Side-chain substitutions in a nanobody against an anti-sigma factor antagonist

A glutamine on a short loop between helices marks the binding site on this target, an anti-sigma factor antagonist from Verrucomicrobiota. The site also includes a hydrophobic patch and several basic side chains. The binder is a 126-residue nanobody, numbered sequentially rather than by an antibody scheme. All structures and binding outcomes here are computed, not measured.

Target sequence: MKIEHDGTNLRVSEIGELNAVNASQFRDEVRAAMPRTPTSIEIDLTDTKFVDSSGLGALFALYKAANHSRDGVTLRLLNPRPPIQQLFELTQLHQLYEIARR

Starting nanobody: QVQLQESGGGLVQAGGSLRLSCAASGSISSINVMGWYRQAPGKEREFVAGILRSGRAKYADSVKGRFTISRDNAKNTVYLQMNSLKPEDTAVYYCAVADISPRGGDPDGYVLYFYWGQGTQVTVSS

In silico complex, binder last:
């Protein structure tokens, strides 16, 4: 997992999977790296092969943490592979995050 | 365990209206997203509309301006008002709930559970 800053913009990449094994560590590491007043948080899923209910829970936890500090934080899930994008749409996570390609 | 009960489907002429309802019962958390999906014959299930407890809603482009989603948080019930119906709206409509539960006393830990209803047929004739 790689975490990059551009001012108050956070980009997280090199995520192979999000599951019960790593969901808590993913959440804690990203939250610890979050700027005090984030402008955007982008989770790059280019390398992501698998997400389960614990991984979805970790994405919700980040959504909650980002909105706790201020309104108007841009939250994006980048480059999900089609089965994972379908999972986000069928579980309504696309209500919380914008799904985009970059 | 969440149970979903849909009602309000049926047969209607093009240009007509229908209102779908779905009540969620059982052990549902105070954090949830309710929505509607549909599946036409020979197609995959697709998103129609979803709504947060705050009332913020999102719609598929194909239904914007014609459909309105709403919810009654006290009754855990979601509604879909469908106006200006077209034959291409013909599908089985499924209620869905994403239930977001705290994990084991960890205030920052969550598990997302997802539930489907049995579906209600909507048929729009020309």

In the starting model, binder Val33, Tyr37 and Ala98 surround that glutamine, target Gln92. The binder's long CDR3 loop reaches target Leu56 and Phe60 and forms salt bridges with target Arg27 and Arg31. Each candidate carries substitutions in the nanobody and is compared with the reference, the best design so far, from which it is made.

Candidate 1. Relative to the reference, Phe114 to Gln is predicted to strongly disfavor complex formation. In CDR3, Phe114 rests against target Thr91, whereas the candidate has no reliable binding pose. A flexible amide may be a poor replacement for the ring in these surroundings. The substitution is dropped.

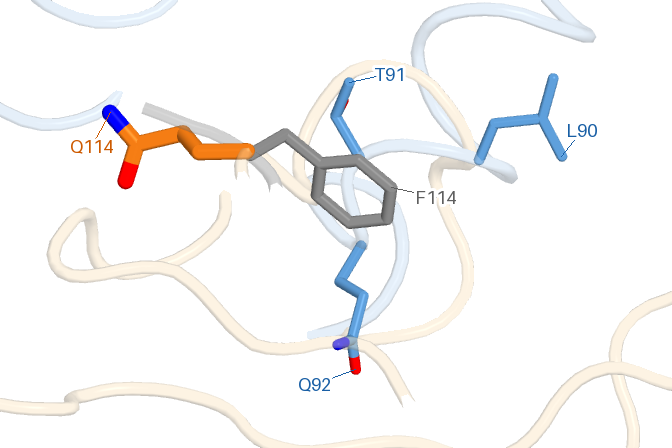
Phe114 to Gln is overlaid on the earlier pose, with the old side chain gray, the new one orange, and target Leu90, Thr91 and Gln92 blue. The close-ups each come from a single predicted structure, whose polar contacts are dashed; the text follows the consensus of the predictions, so the two can differ.

Candidate 2. Gly35 to Ser, within CDR1, strongly disfavors predicted binding. Gly35 only grazes target Gln92, and the serine variant cannot be placed with confidence. There may be too little room here for even a small side chain. Glycine stays.

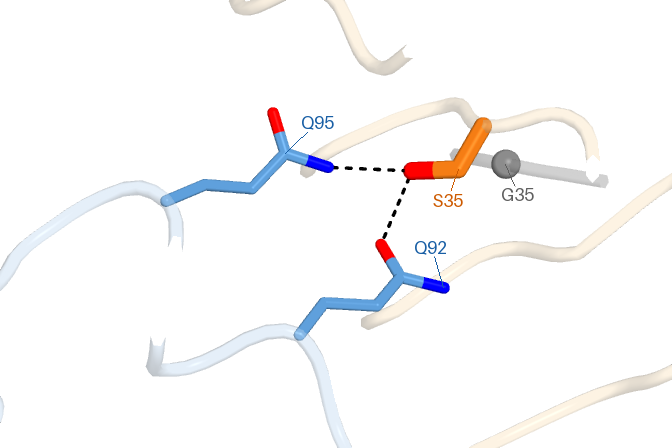
Gly35 to Ser is shown with target Gln92 and Gln95.

Candidate 3. Asp106 to Gly, Leu112 to Phe and Phe114 to Tyr, all in CDR3, are expected to make a looser binder. The original residues respectively form a salt bridge with target Arg27 and touch target Leu56 and Thr91. No dependable pose emerges for the candidate. Lost charge or added bulk could be responsible, but the effects cannot be separated, and none of the substitutions is kept.

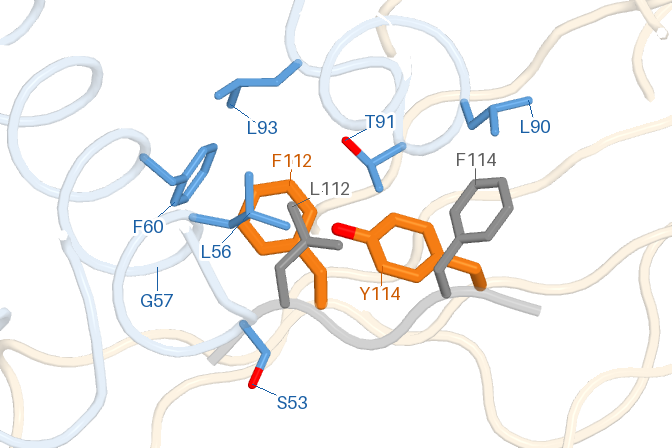
Leu112 to Phe and Phe114 to Tyr appear near target Leu56, Phe60, Leu90 and Thr91.

Candidate 4. Asp108 to Phe seems, in the model, to greatly disfavor complex formation. This CDR3 aspartate makes a backbone hydrogen bond to target Arg27 and a salt bridge with target Arg31. The candidate's placement is uncertain, but phenylalanine cannot supply that charge pairing, which plausibly explains the loss. The reference stands.

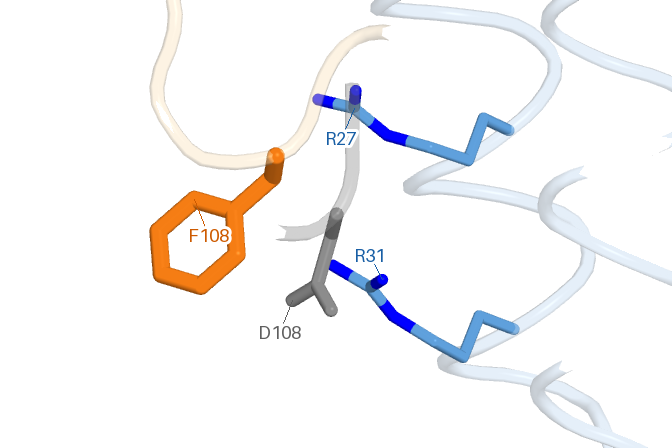
Asp108 to Phe is superimposed on the earlier pose beside target Arg27 and Arg31.

Candidate 5. Val33 to Leu, within CDR1, strongly favors predicted binding. Leucine keeps the backbone hydrogen bond and packing with target Gln92, and trades contact with target Gln95 for Leu96. Target Gln95 gains backbone hydrogen bonds with binder Met34 and Ile51 and packs against binder Leu52 instead of Lys58. The longer side chain appears to reach a hydrophobic partner while letting its neighbors settle. This candidate becomes the reference.

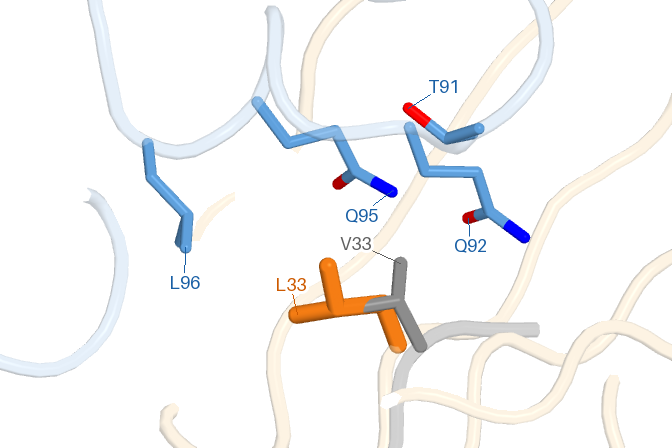
Val33 to Leu is shown among target Thr91, Gln92, Gln95 and Leu96.

Candidate 6. Leu52 to Pro in CDR2, with Gly109 to Phe and Tyr110 to Phe in CDR3, is expected to make a looser binder. Proline gives up packing against target Gln95 and Leu96, and Phe109 only brushes target Ser24 and Arg27. Phe110 preserves the ring's packing but loses the hydrogen bond to target Lys64. The missing hydroxyl may matter, although this candidate does not isolate it. All three are discarded.

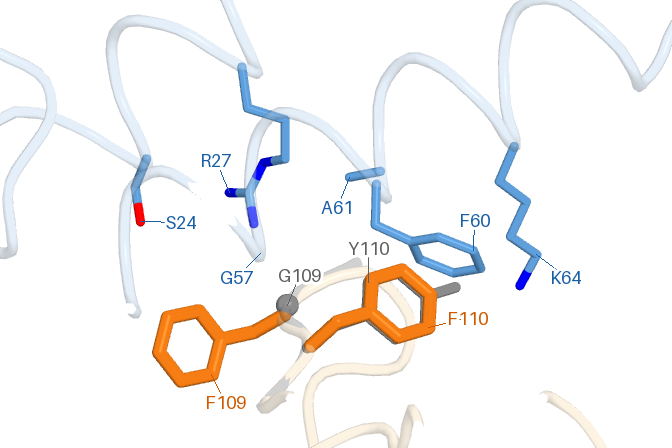
Tyr110 to Phe and Gly109 to Phe appear with target Ser24, Arg27, Phe60 and Lys64.

Candidate 7. Relative to the reference, Phe114 to Asn is predicted to strongly disfavor complex formation. The ring that lies against target Thr91 is removed, and no trustworthy pose results. As with glutamine, an amide introduced alone apparently fails to make up for the lost packing. The reference is unchanged.

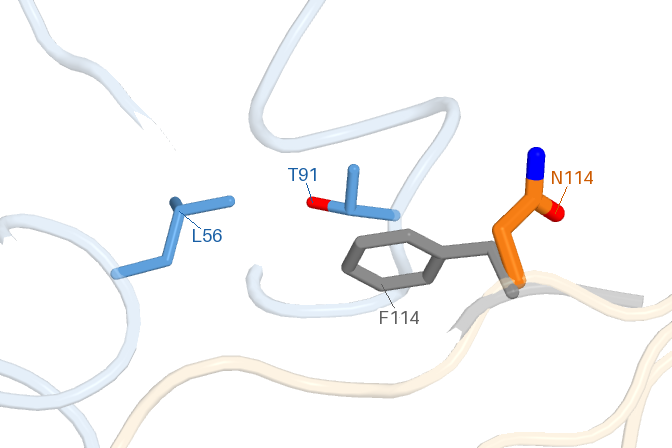
Phe114 to Asn is overlaid on the earlier pose near target Leu56 and Thr91.

Candidate 8. Leu52 to Asn, within CDR2, has a roughly neutral influence on predicted binding. Leucine lies against target Gln95 and Leu96, while asparagine makes only glancing contact with Gln95. That packing therefore seems to contribute little. With no clear gain, Leu52 remains.

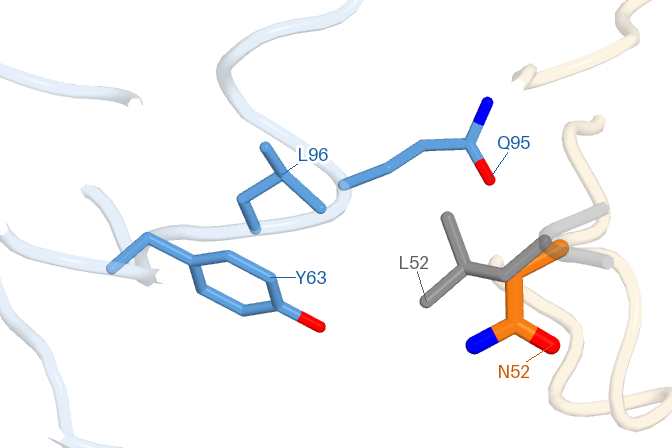
Leu52 to Asn is shown with target Tyr63, Gln95 and Leu96.

Candidate 9. Gly35 to Leu, Gly50 to Asp and Ala98 to Lys, one in each CDR, are expected to make a far looser binder. The small originals lightly touch the target around Thr91, Gln92 and Gln95, and the candidate finds no convincing fit. Crowding or buried charge is a reasonable explanation, though no single substitution can be blamed. None is carried forward.

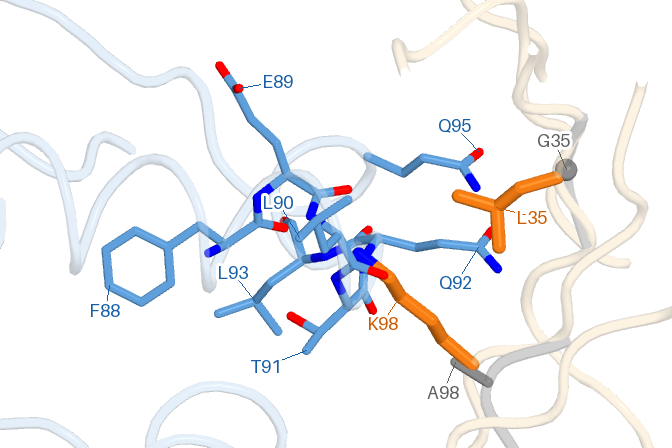
Ala98 to Lys and Gly35 to Leu are superimposed on the earlier pose near target Thr91, Gln92 and Gln95.

Candidate 10. Arg53 to Trp seems, in the model, to favor complex formation. This CDR2 arginine has no lasting contact with the target, whereas tryptophan lies against target Phe60, Tyr63 and Leu96. Its broad indole ring probably suits this aromatic, hydrophobic patch better than a charged chain does. The new reference carries Leu33 and Trp53.

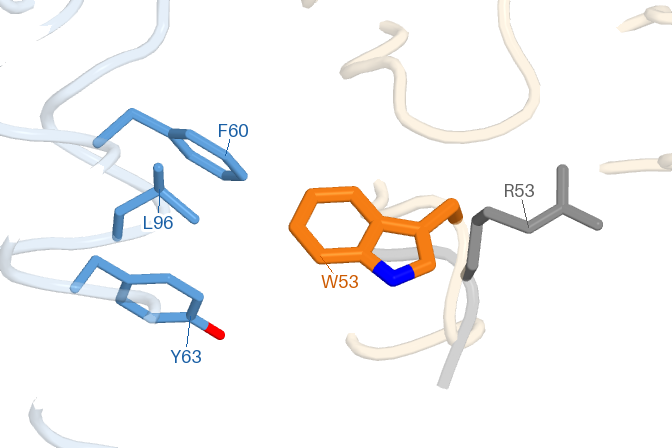
Arg53 to Trp appears beside target Phe60, Tyr63 and Leu96.

Candidate 11. Tyr110 to Leu, within CDR3, strongly disfavors predicted binding. Leucine still touches target Phe60 and Ala61 and adds Gly57, but loses both packing and the hydrogen bond with target Lys64. Binder Asp108 also stops packing against target Arg31. Hydrophobic contact alone seems insufficient where tyrosine offers both a ring and a polar tip. Tyr110 is retained.

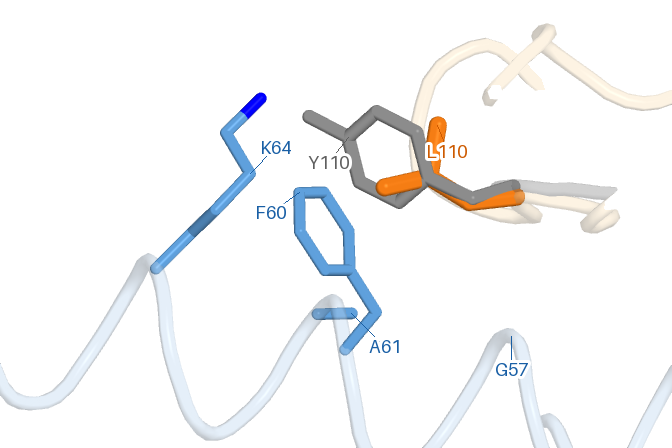
Tyr110 to Leu is shown with target Gly57, Phe60, Ala61 and Lys64.

Candidate 12. Ala98 to Tyr is expected to make a much looser binder than the reference. Near the start of CDR3, alanine sits in light contact with target Thr91 and Gln92. The tyrosine variant has no well-defined pose, possibly because the ring cannot fit so close to the target loop. Alanine stays.

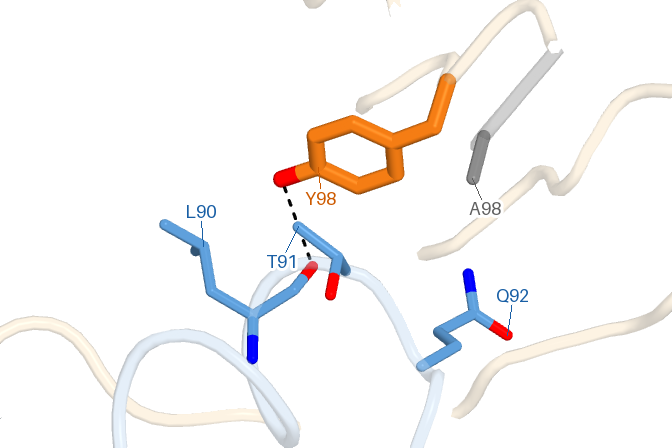
Ala98 to Tyr appears next to target Leu90, Thr91 and Gln92.

Candidate 13. Val97 to Ile is predicted to leave complex formation essentially unaffected. Either residue at this CDR3 position only skims target Gln92, so the extra carbon apparently adds nothing to the interface. The reference keeps valine.

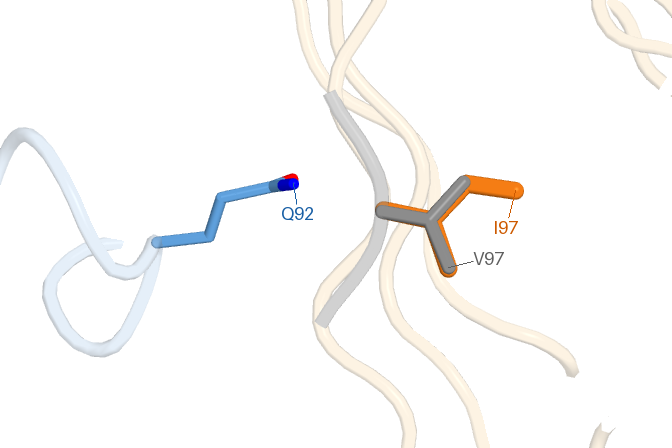
Val97 to Ile is shown with target Gln92.

Candidate 14. Gly50 to Ser, within CDR2, strongly disfavors predicted binding. Glycine scarcely meets target Gln95, whereas serine packs against it and hydrogen-bonds to target Gln92. Binder Lys58, Tyr110 and Val111 also gain contacts. However, binder Ile51 loses its backbone hydrogen bond to target Gln95, and binder Trp53 and Phe114 lose packing with target Tyr63 and Leu56, respectively. The added side chain may shift the interface at a cost that the new contacts do not repay. It is not kept.

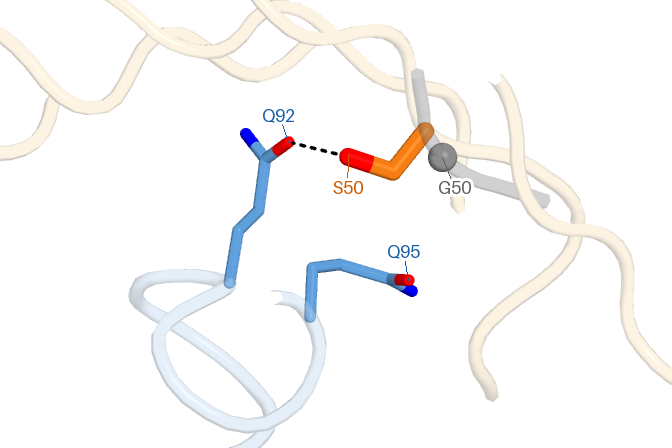
Gly50 to Ser appears beside target Gln92 and Gln95.

Candidate 15. Ala96 to Ser, Asp108 to Gln and Leu112 to Ile, all in CDR3, are expected to make a looser binder. Ser96 keeps the backbone hydrogen bond to target Gln92, Ile112 touches target Gly57 as well as Leu56, and binder Leu33 gains contact with target Gln95. Gln108 remains against target Arg27 and Arg31 but forms no salt bridge. The lost charge is a plausible cause, consistent with candidate 4, though it is not isolated here. The reference stands.

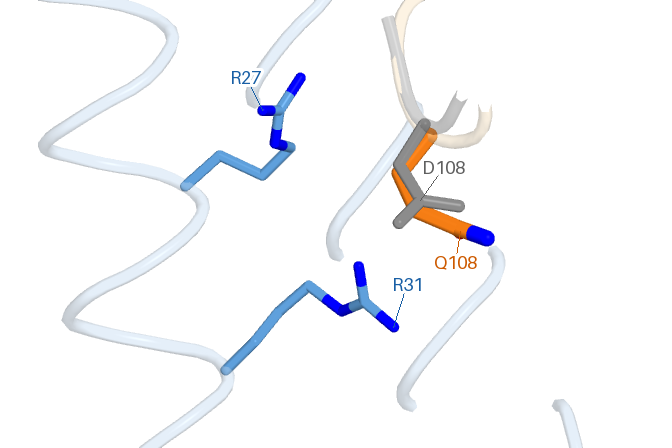
Asp108 to Gln is shown with target Arg27 and Arg31.

Candidate 16. Relative to the reference, Ser54 to Asn, Leu112 to Val and Phe114 to Asn are together predicted to favor complex formation. Position 54, in CDR2, has no persistent target contact before or after. Val112 stays against target Leu56 and adds a main-chain hydrogen bond with target Ser53. Asn114 loses the ring's contact with Leu56, keeps target Thr91 and hydrogen-bonds to the backbone of target Leu90. Binder Arg103 gains a hydrogen bond to the backbone of target Ala20, binder Lys58 regains target Gln95, and binder Tyr110 trades packing with target Lys64 for Gly57. Since Asn114 fares badly in candidate 7, its effect seems to depend on context, perhaps on the smaller Val112 letting CDR3 sit closer. All three substitutions are kept.

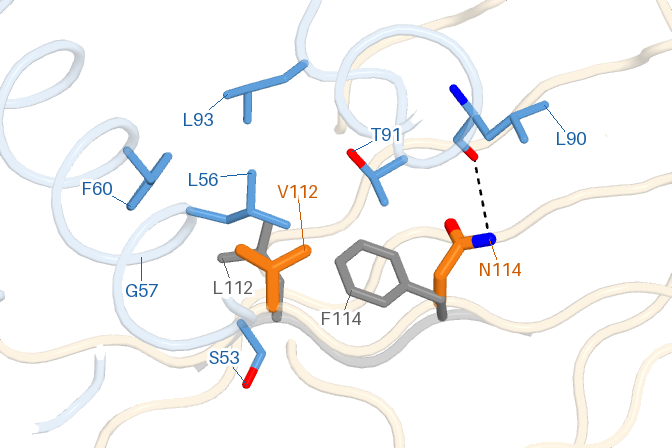
Leu112 to Val and Phe114 to Asn appear with target Ser53, Leu56, Leu90 and Thr91.

Candidate 16 is the best design overall, carrying Leu33, Trp53, Asn54, Val112 and Asn114. Its interface is modelled with confidence, and it is predicted to bind far better than the starting nanobody.

Final nanobody: QVQLQESGGGLVQAGGSLRLSCAASGSISSINLMGWYRQAPGKEREFVAGILWNGRAKYADSVKGRFTISRDNAKNTVYLQMNSLKPEDTAVYYCAVADISPRGGDPDGYVVYNYWGQGTQVTVSS

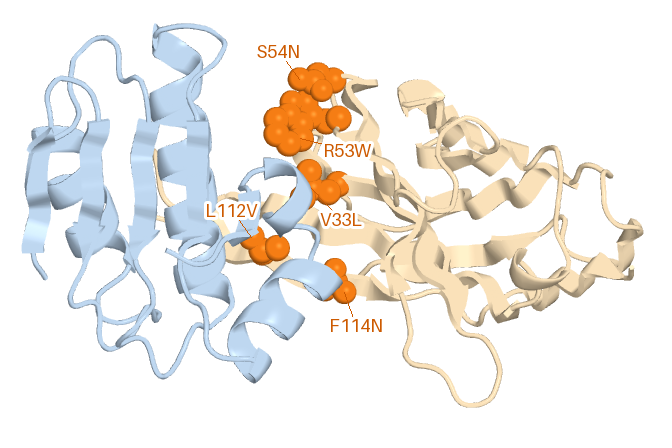
The final complex shows the target in pale blue and the binder in pale orange, with side chains that differ from the start as orange spheres.

The predictions favor a binder that fits closely around target Gln92 and Gln95, with backbone hydrogen bonds from binder positions 33, 35, 51 and 96 and support from Tyr37 and Lys58. On the hydrophobic patch, they favor leucine at binder position 33 to reach target Leu96, and tryptophan at 53 to cover target Phe60, Tyr63 and Leu96. Tyrosine at binder position 110 spans target Phe60 and Lys64. Aspartates at binder positions 106 and 108 pair with target Arg27 and Arg31, with firmer evidence for 108. Binder positions 52 and 97 tolerate asparagine and isoleucine, respectively.

The predictions argue against enlarging binder Gly35, Gly50 or Ala98, even when a new hydrogen bond results, and against removing the charge at 108 or the tyrosine at 110. An amide at binder position 114 is disfavored as a lone substitution, and asparagine there is accepted only in the design that also carries Trp53, Asn54 and Val112.